Reading a protease surface: which binder side chains suit it?

A mostly nonpolar patch made largely of loops poses an awkward problem for a binder. Glycines offer almost no side chain to hold, a few nonpolar residues reward close burial, and nearby arginines bring positive charge. Much of what remains to bond with is the target's own backbone. A binder has to cover the greasy parts well and still satisfy the polar ones.

The target here is a serine protease from Streptomycetaceae, and the binder is a nanobody, which meets its target mainly through three variable loops, CDR1, CDR2 and CDR3. Every structure and every binding outcome below comes from a structure prediction model; nothing has been measured at the bench. Numbering is sequential along each chain as shown.

Target sequence: MPWTHALTAAGLAVAAALGLPAQEAVPAASGSRLVLTLHSGESTSGRVQGSVVLECDPDGGSHPHPATACAALRAARGDLSAVRATRGVMCPMIYAPVTGEARGDWGGRTVRFTRTYGNRCSAAGESGGVFGF
Starting nanobody, the first reference: EVQLVESGGGLVQAGGSLRLFCAASGFISGLDGFAWLRQAPGKRREWVALIYFLGVTSYADSVKDRFTISRDNAKNTVSLQMNSLKPEDTAIYFCARLRPGGSPLWGQGTQVTVSS

Predicted starting complex, target first:
């Protein structure tokens, strides 16, 4: 009968301790928050095609794929210019440029990033999903 | 061999709706992109809607808010819901599949005719 209590408590406590939004009021400056925007054209002066908030550690915000985007950023230590493209993504050969913009904070460090992509598919793929909205 | 088969085309009155389907034989991965394109008489082929990695979609300005592309990987299908159809939407609609390391796959196309 020793199987019951220690094993169940440990397993459940780990799943429940995911730092859900309820404790976001106790900042250790460990979380990250970026506003991500896609603009039509080759600069940030174009019409906004989409804008989301990405939160990391814990992953969330209004980004439709926060786990994917945050994983790409963590692998690049928050440097969007170093984010690896997702391998094997196939995009159409259409030049319909969009400019991705990221502004905010990564683990206490200010982020300002801008890059033009050949189309919205390339923005999603070349950014490892960070601009996959 | 992987093939794409479009269906759902036909004649519809302006203001009406139509749903096109593209059935793919073979495996579809989440990395594959799909597009609907159209070609009207005397015009060059133009892209209409795209769905790709992470389910990100893009639409031509002329169909934005009227057309919706979606995919069902379990059924190996991509669909195009077309609402508020206009005579200007009359065209042959093609489904295209994009894959890494390969040429795009094309369907035979399905005719959509919107009468006024």
């Amino acid at each position: 009968m020793p199987w019951t209590h220690a094993l169940t408590a440990a397993g459940l406590a780990v799943a429940a301790a995911l730092g859900l939004p309820a404790q976001e009021a106790v900042p250790a400056a460990s979380g990250s928050r970026l506003v991500l925007t896609l603009h039509s054209g080759e600069s940030t002066s174009g019409r906004v095609q989409g804008s989301v908030v990405l939160e990391c550690d814990p992953d969330g915000g209004s980004h439709p794929h926060p786990a994917t985007a945050c994983a790409a950023l963590r692998a690049a230590r928050g440097d969007l210019s170093a984010v690896r493209a997702t391998r094997g993504v196939m995009c159409p050969m259409i030049y319909a440029p969009v400019t991705g913009e990221a502004r905010g904070d990564w683990g206490g460090r200010t982020v300002r990033f801008t890059r033009t992509y050949g189309n919205r598919c390339s923005a999603a793929g070349e950014s490892g999903g960070v601009f996959g909205f | 061999e992987v093939q794409l088969v479009e269906s759902g085309g036909g004649l519809v009155q302006a203001g009406g709706s139509l749903r096109l389907f593209c059935a793919a034989s073979g495996f579809i991965s989440g990395l594959d992109g799909f597009a609907w394109l159209r070609q009207a008489p005397g015009k060059r082929r133009e892209w209409v809607a795209l769905i790709y990695f992470l389910g990100v979609t893009s639409y031509a300005d002329s169909v934005k808010d009227r057309f919706t592309i979606s995919r069902d990987n379990a059924k190996n299908t991509v669909s195009l819901q077309m609402n508020s159809l206009k005579p200007e939407d009359t065209a042959i609609y093609f489904c295209a599949r994009l894959r890494p390391g390969g040429s795009p796959l094309w369907g035979q196309g399905t005719q959509v005719t919107v009468s006024s």

In the starting model, CDR2 does much of the work. Phe53 lies against the target's Thr86, Val89, Ala124 and Gly125, Tyr52 against Arg120 and Cys121, and Val56 near Arg120, Gly132 and Phe133. Leu54 meets His65 and Gly129. CDR1 adds Leu31, and CDR3 adds Leu98 and Pro100. Each trial changes the current reference, which is replaced only when a variant is predicted to bind better.

Problem, trial 1: Does glutamine in place of Leu31, in CDR1, make this nanobody a weaker predicted binder of the target?

Solution: Yes, weaker, by the model's prediction, so the reference stays. Leu31 rests against the target's Gly88 and Val89. With glutamine the model finds no placement it trusts, so no new contacts can be read. A likely reason is that a polar side chain suits this nonpolar spot less well than leucine.

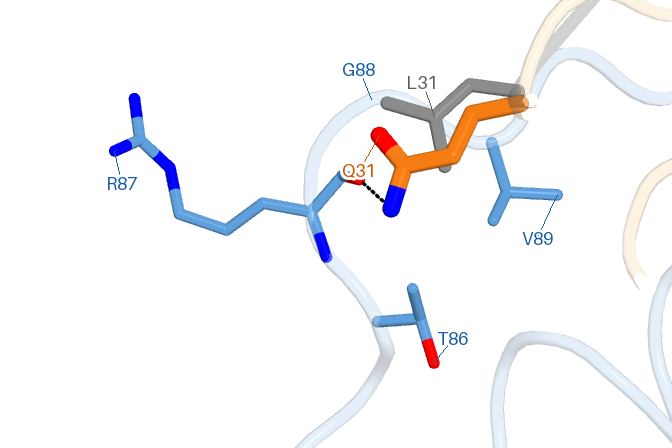
Glutamine (orange) in place of Leu31 (gray), with the target's Thr86, Arg87, Gly88 and Val89 in blue. In every panel, a dashed line is a polar contact in that particular model; the description keeps to bonds found in a majority of the models.

Problem, trial 2: Is it true, as my colleague thinks, that the variant with glycine in place of Leu31 is predicted to bind the target less well than the reference? I would value your opinion.

Solution: Yes, your colleague is right, and the predicted loss is large. The reference is kept. Glycine has no side chain to offer Gly88 and Val89 of the target, which probably removes the leucine's contribution. The variant's pose is again too uncertain to show what replaces it.

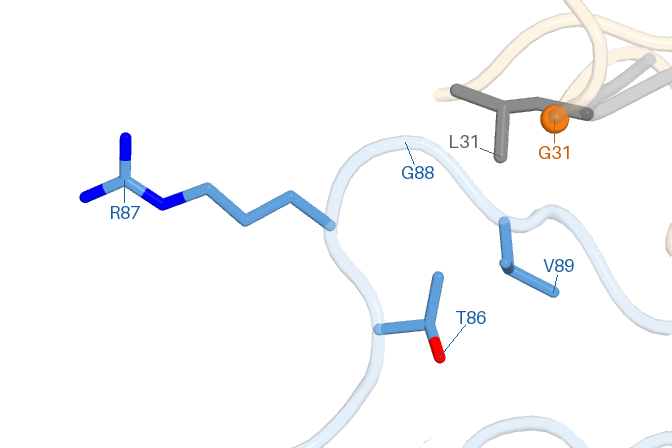
Glycine in place of Leu31, with the target's Thr86, Arg87, Gly88 and Val89.

Problem, trial 3: I only have budget for variants that improve predicted binding. Does alanine in place of Ser58, in CDR2, qualify?

Solution: It doesn't; predicted binding falls a long way, and the reference stands. Ser58 only brushes the target's Arg120, and the alanine variant has no reliable pose. The swap removes a small polar group, but so slight a contact does not explain so large a loss.

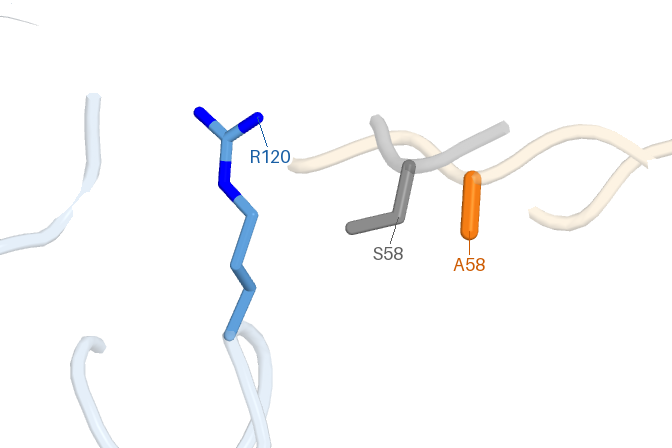
Alanine in place of Ser58, with the target's Arg120.

Problem, trial 4: Would you expect a triple swap to help this nanobody engage the target: proline in place of Ser58 in CDR2, with isoleucine in place of Leu98 and tyrosine in place of Pro100, both in CDR3?

Solution: No, it should hinder engagement severely, according to the model, so the reference is unchanged. Leu98 sits against the target's Cys91 and Pro92, Pro100 against Met90, and Ser58 grazes Arg120. No trustworthy pose emerges for the variant. Proline at 58 may stiffen the loop, but the three swaps came together and the blame cannot be divided.

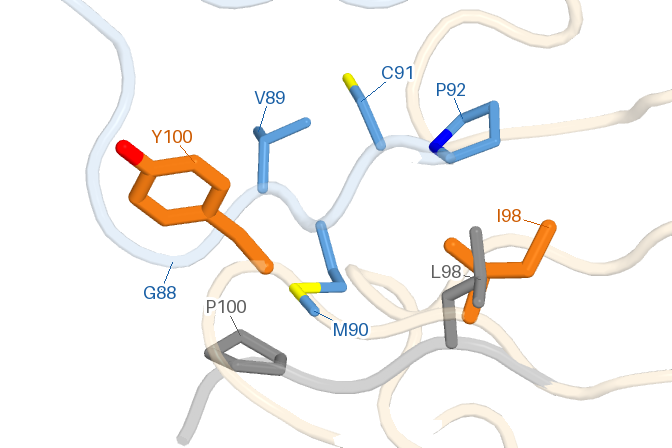
Tyrosine in place of Pro100 and isoleucine in place of Leu98, laid onto the earlier design's pose, with the target's Gly88, Val89, Met90, Cys91 and Pro92.

Problem, trial 5: True or false: compared with the reference, aspartate in place of Gly55, in CDR2, changes predicted binding to the target very little.

Solution: False; binding is predicted to improve, and this variant becomes the reference. Neither glycine nor aspartate makes a steady contact with the target, so the contacts don't account for the gain. One possibility is that the new negative charge is favorable near a surface that carries arginines.

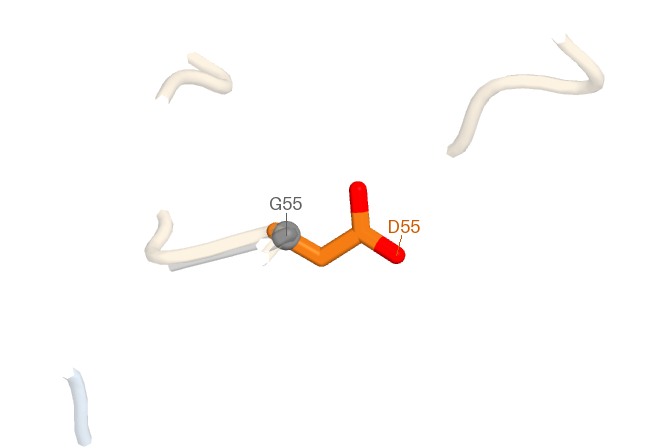
Aspartate in place of Gly55, with no target residue close enough to be drawn.

Problem, trial 6: Does a pair of CDR2 swaps, arginine in place of Tyr52 and tyrosine in place of Phe53, make the nanobody a weaker predicted binder?

Solution: Yes, much weaker, as modelled, and the reference holds. Tyr52 lies against the target's Arg120 and Cys121, while Phe53 covers Thr86, Val89, Ala124 and Gly125. The variant has no dependable pose. Arginine at 52 would bring positive charge toward the target's own Arg120, a plausible source of trouble, though the tyrosine at 53 was not tested alone.

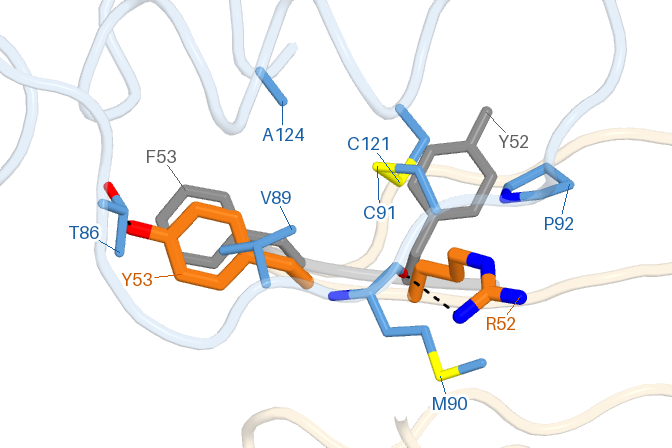
Tyrosine in place of Phe53 and arginine in place of Tyr52, with the target's Thr86, Val89, Met90, Cys91, Pro92, Cys121 and Ala124.

Problem, trial 7: My colleague thinks that methionine in place of Phe53, in CDR2, together with valine in place of Pro100, in CDR3, gives poorer predicted binding than the reference. Is that so?

Solution: Yes, your colleague is right: the predicted drop is large, and the reference stays. In the reference, Phe53 spans the target's Thr86, Val89, Ala124 and Gly125, and Pro100 touches Met90. The model gives no firm pose for the pair. Methionine is nonpolar but lacks an aromatic ring, which may matter at 53; the valine could share the blame.

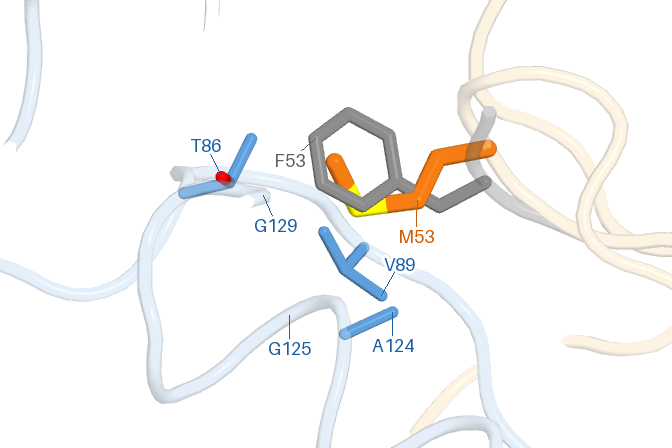
Methionine in place of Phe53, with the target's Thr86, Val89, Ala124, Gly125 and Gly129.

Problem, trial 8: With budget only for predicted improvements, should I make isoleucine in place of Val56, in CDR2, plus lysine in place of Pro100, in CDR3?

Solution: It qualifies; predicted binding goes up, and the double variant is the new reference. Both positions keep their partners: residue 56 stays against the target's Arg120 and Gly132, and residue 100 against Met90. Isoleucine's slightly larger nonpolar side chain may fill its place better, but the contacts don't show which swap helps.

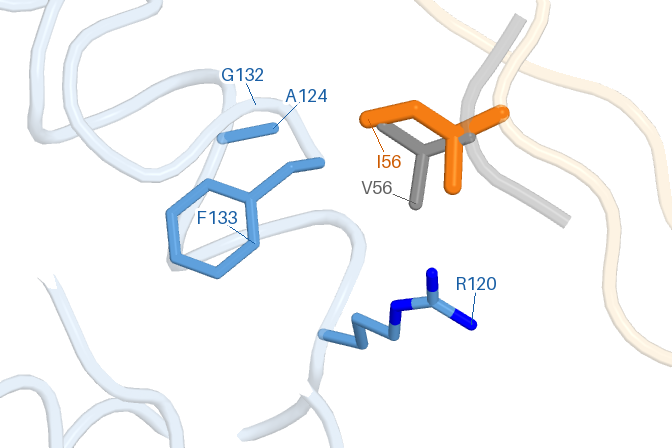
Isoleucine in place of Val56, with the target's Arg120, Ala124, Gly132 and Phe133.

Problem, trial 9: Would you expect proline in place of Ile56, in CDR2, to help the nanobody engage the target?

Solution: No, it should hinder engagement badly, the model predicts, and the reference is retained. Ile56 meets the target's Arg120 and Gly132, and with proline no pose can be relied on. Proline is rigid and gives up isoleucine's branched side chain, so the loop may no longer present this position well.

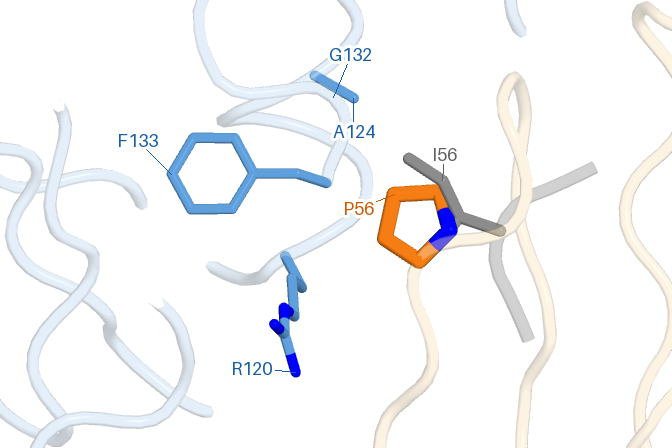
Proline in place of Ile56, with the target's Arg120, Ala124, Gly132 and Phe133.

Problem, trial 10: True or false: tyrosine in place of Ser58, in CDR2, with glutamate in place of Gly102, in CDR3, changes predicted binding very little relative to the reference.

Solution: False; binding is predicted to improve, and the variant becomes the reference. Ser58 had only grazed Arg120. Tyr58 lies against the target's Pro92, and its side chain hydrogen-bonds to the backbone of Arg120 and Cys121. Gly102 had skimmed Met93, whereas Glu102 has no steady contact. Nearby, Tyr52 gives up Arg120 but gains Met90, Cys91 and Pro92; Leu50 loses Pro92 and Leu98 loses Cys91. The tyrosine, both aromatic and polar, is the likelier contributor, although the swaps were not separated.

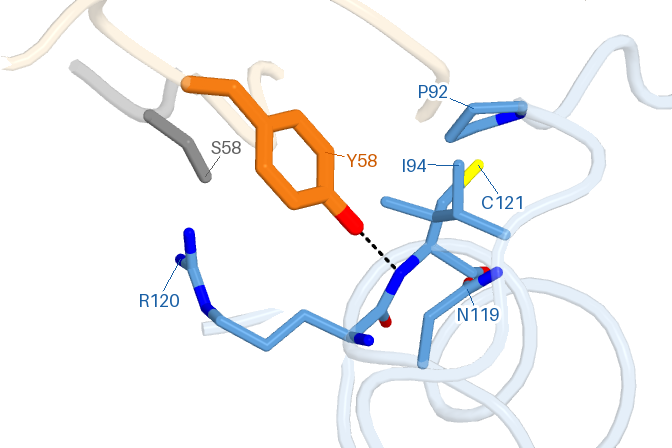
Tyrosine in place of Ser58, with the target's Pro92, Ile94, Asn119, Arg120 and Cys121.

Problem, trial 11: Does methionine in place of Tyr52 with isoleucine in place of Phe53, both in CDR2, weaken the nanobody's predicted binding?

Solution: Yes, it is predicted to be weaker, and the reference remains. Met52 keeps the target's Cys91, Pro92 and Cys121 but loses Met90. Ile53 keeps Val89 and Ala124 but loses Thr86 and Gly125. Leu31 also loses Val89 and a backbone-to-backbone hydrogen bond with Met90, and Tyr58 loses its bond to the backbone of Arg120. Two aromatic rings have gone, and the smaller coverage probably costs binding.

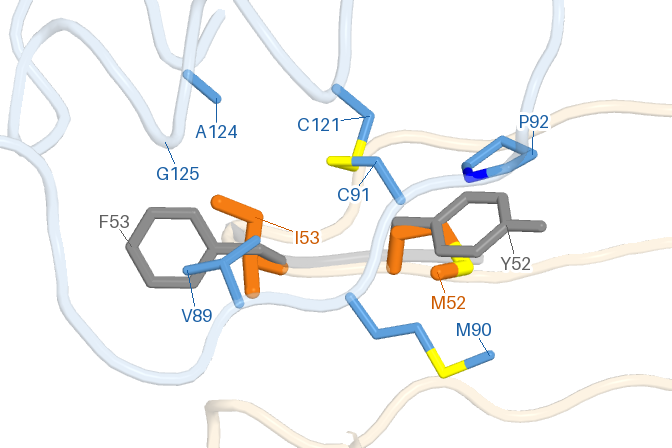
Methionine in place of Tyr52 and isoleucine in place of Phe53, with the target's Val89, Met90, Cys91, Pro92, Cys121, Ala124 and Gly125.

Problem, trial 12: My colleague thinks that arginine in place of Lys100 and threonine in place of Ser103, both in CDR3, give poorer predicted binding than the reference. Is that right?

Solution: No, predicted binding is comparable, so the reference is not replaced. Lys100 lies against the target's Gly88 and Met90; Arg100 keeps only Gly88. Residue 103 has no steady contact before or after. Both swaps are chemically conservative, preserving the positive charge at 100 and the hydroxyl at 103, which fits the flat result.

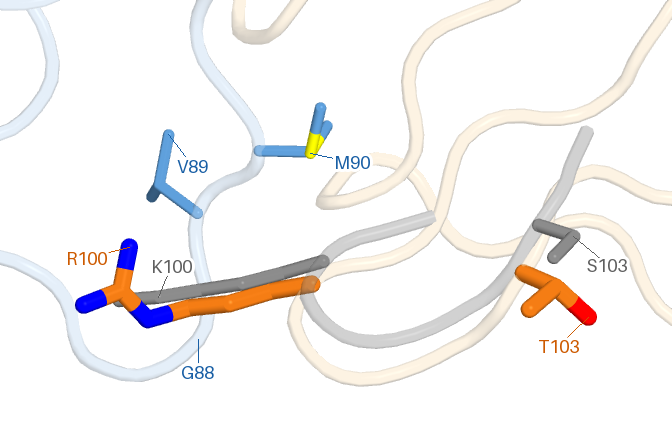
Arginine in place of Lys100 and threonine in place of Ser103, with the target's Gly88, Val89 and Met90.

Problem, trial 13: I can pay only for better predicted binding. Does this trio qualify: serine in place of Gly30 and leucine in place of Phe34, both in CDR1, and tryptophan in place of Phe53, in CDR2?

Solution: It qualifies; binding is predicted to rise, and the trio is carried forward as the reference. Trp53 keeps the target's Thr86, Val89, Ala124 and Gly125 and adds Thr68, Gly128 and Gly129. Its larger aromatic surface plausibly covers more of this patch. Positions 30 and 34 have no steady target contact before or after, but their share in the gain remains untested.

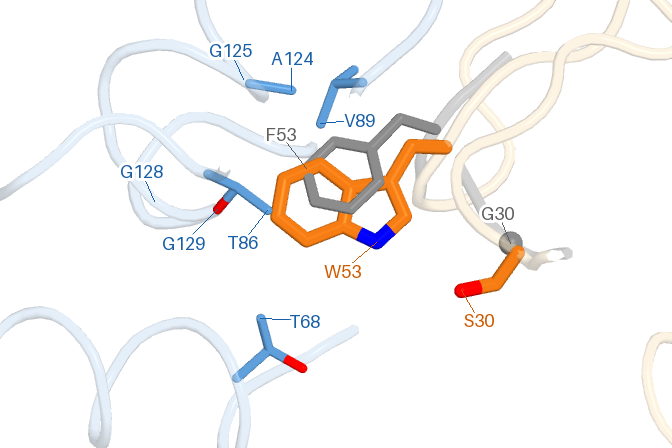
Tryptophan in place of Phe53 and serine in place of Gly30, with the target's Thr68, Thr86, Val89, Ala124, Gly125, Gly128 and Gly129.

Problem, trial 14: Would you expect asparagine in place of Asp32, in CDR1, with serine in place of Asp55 and leucine in place of Ile56, both in CDR2, to help engagement?

Solution: No, it should hinder it, by prediction, and the reference stays. Residue 32 grazes the target's Met90 either way. Asp55 had skimmed His65, and Ser55 has no steady contact. Leu56 keeps Arg120 and gains Phe133 but loses Cys121 and Gly132, while Leu54 loses Gly129. Removing two negative charges beside an arginine-bearing surface may contribute, but the trial cannot separate that from the change at 56.

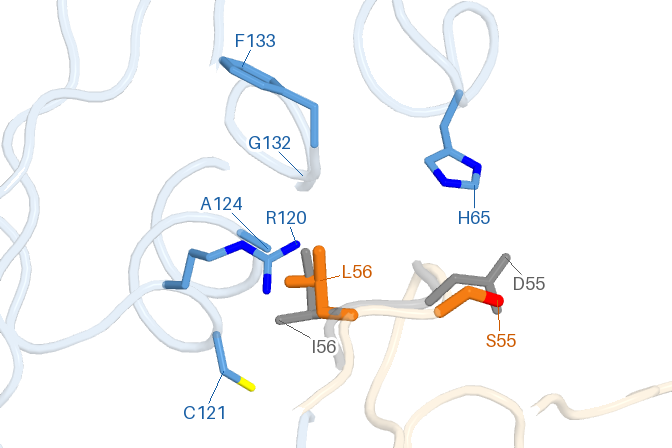
Leucine in place of Ile56 and serine in place of Asp55, with the target's His65, Arg120, Cys121, Ala124, Gly132 and Phe133.

Problem, trial 15: True or false: alanine in place of Leu31 in CDR1, arginine in place of Tyr58 in CDR2 and valine in place of Leu98 in CDR3 together change predicted binding very little.

Solution: False; predicted binding deteriorates greatly, and the reference is kept. Ala31 retains the target's Val89 and the backbone bond with Met90 but loses Gly88. Arg58 loses both Pro92 and the hydrogen bond to the backbone of Cys121, touching Ile94 instead. Val98 still meets Met90. Losing the tyrosine's ring and hydrogen bond is a reasonable suspect, but not an isolated one.

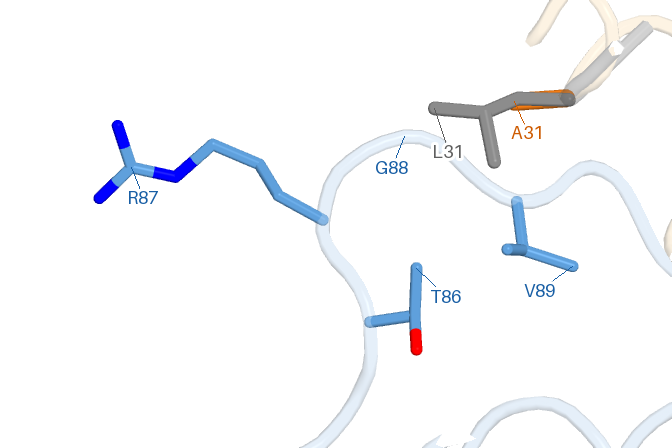
Alanine in place of Leu31, with the target's Thr86, Arg87, Gly88 and Val89.

Problem, trial 16: Is the nanobody predicted to be a weaker binder with glutamine in place of Trp53 and histidine in place of Tyr58, both in CDR2, and valine in place of Arg99, in CDR3?

Solution: Yes, far weaker, in the model's estimate, so the reference stands. Trp53 covers seven target residues, from Thr68 to Gly129; Tyr58 meets Pro92 and the backbone of Cys121; Arg99 only grazes Met90. The variant yields no pose worth interpreting. Putting polar glutamine where a large aromatic ring had lain is a likely cost, though all three swaps are implicated.

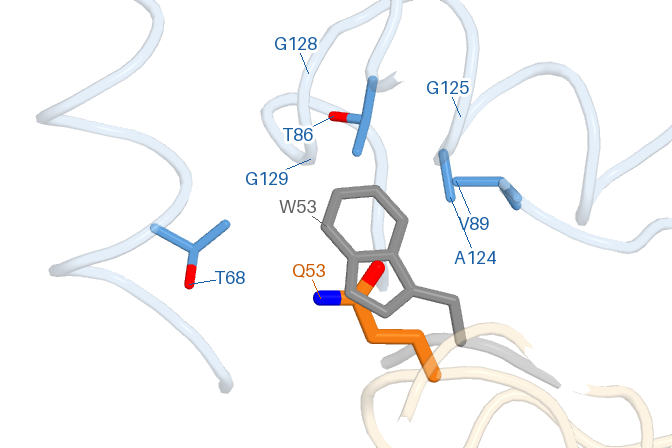
Glutamine in place of Trp53, laid onto the earlier design's pose, with the target's Thr68, Thr86, Val89, Ala124, Gly125, Gly128 and Gly129.

Problem, trial 17: My colleague expects leucine in place of Gly33, in CDR1, with isoleucine in place of Trp53, in CDR2, to give poorer predicted binding than the reference. Do you agree?

Solution: Yes, your colleague is right, with a large predicted loss; the reference is unchanged. Gly33 had just reached Met90, while Leu33 lies against the target's Met90, Cys91 and Pro92. Against that gain, Ile53 keeps only Thr86 and Val89, Tyr52 loses Met90 and Cys91, and Ile56 loses Cys121. The smaller, non-aromatic side chain at 53 probably gives up more than the new leucine returns.

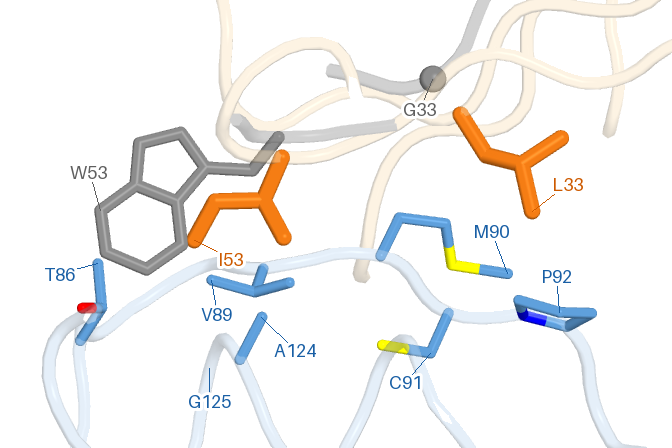
Isoleucine in place of Trp53 and leucine in place of Gly33, with the target's Thr86, Val89, Met90, Cys91, Pro92, Ala124 and Gly125.

Problem, trial 18: My budget covers predicted improvements only. Does tyrosine in place of Leu31, in CDR1, qualify?

Solution: It doesn't; predicted binding is flat, and the reference keeps its place. Tyr31 holds on to the target's Gly88 and Val89 and the backbone bond with Met90, and it adds Thr86. A large aromatic residue apparently can stand in for leucine here, but the extra contact brings no predicted gain.

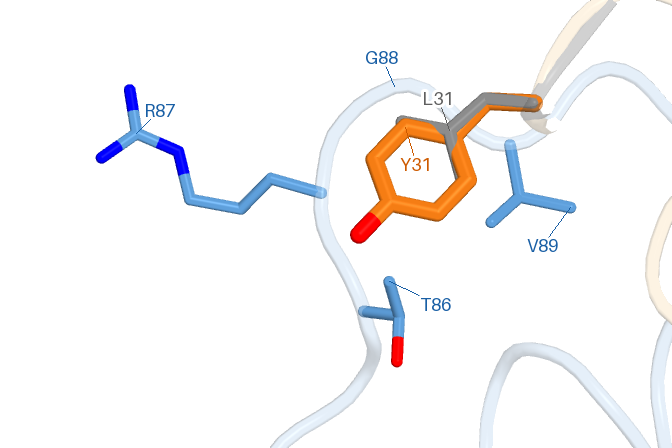
Tyrosine in place of Leu31, with the target's Thr86, Arg87, Gly88 and Val89.

The best design overall is therefore the reference set in trial 13. It carries Ser30, Leu34, Trp53, Asp55, Ile56, Tyr58, Lys100 and Glu102, and it is predicted to bind far better than the starting nanobody.

Final design: EVQLVESGGGLVQAGGSLRLFCAASGFISSLDGLAWLRQAPGKRREWVALIYWLDITYYADSVKDRFTISRDNAKNTVSLQMNSLKPEDTAIYFCARLRKGESPLWGQGTQVTVSS

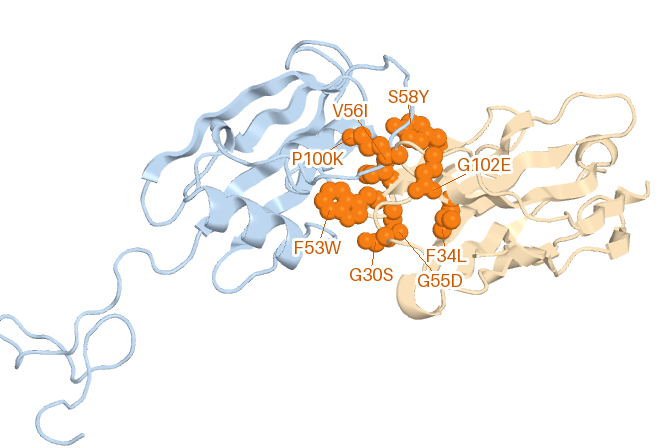
The whole final complex, with the target in pale blue, the binder in pale orange and the side chains that differ from the start as orange spheres.

What does this target want from a binder? The predictions favor a CDR2-centered interface. Position 53 asks for a large aromatic side chain, best as tryptophan, over the target's Thr68, Thr86, Val89, Ala124 and the glycines at 125, 128 and 129. Methionine, isoleucine and glutamine there all appear in losing variants, as does tyrosine, though always alongside other swaps. Position 58 favors tyrosine, which pairs contact with Pro92 and a hydrogen bond to the target's backbone; alanine alone is costly, and proline, arginine and histidine fail in company.

Position 56 suits isoleucine near Arg120, Cys121 and Gly132. Proline is clearly disfavored, and leucine is doubtful. Tyr52 is best left alone, since arginine and methionine appear only in losing pairs. Aspartate at 55 is predicted to help by itself, for reasons the contacts leave open.

In CDR1, position 31 needs a sizeable side chain that tolerates nonpolar surroundings: leucine and tyrosine are about equal in the predictions, glutamine and glycine lose, and alanine appears only in a losing trio. In CDR3, leucine at 98 is the cautious choice, and lysine or arginine at 100 looks acceptable, though neither was tested alone. Above all, the predictions advise against shrinking the side chains at positions 31 and 53 or making them more polar, and against proline at 56.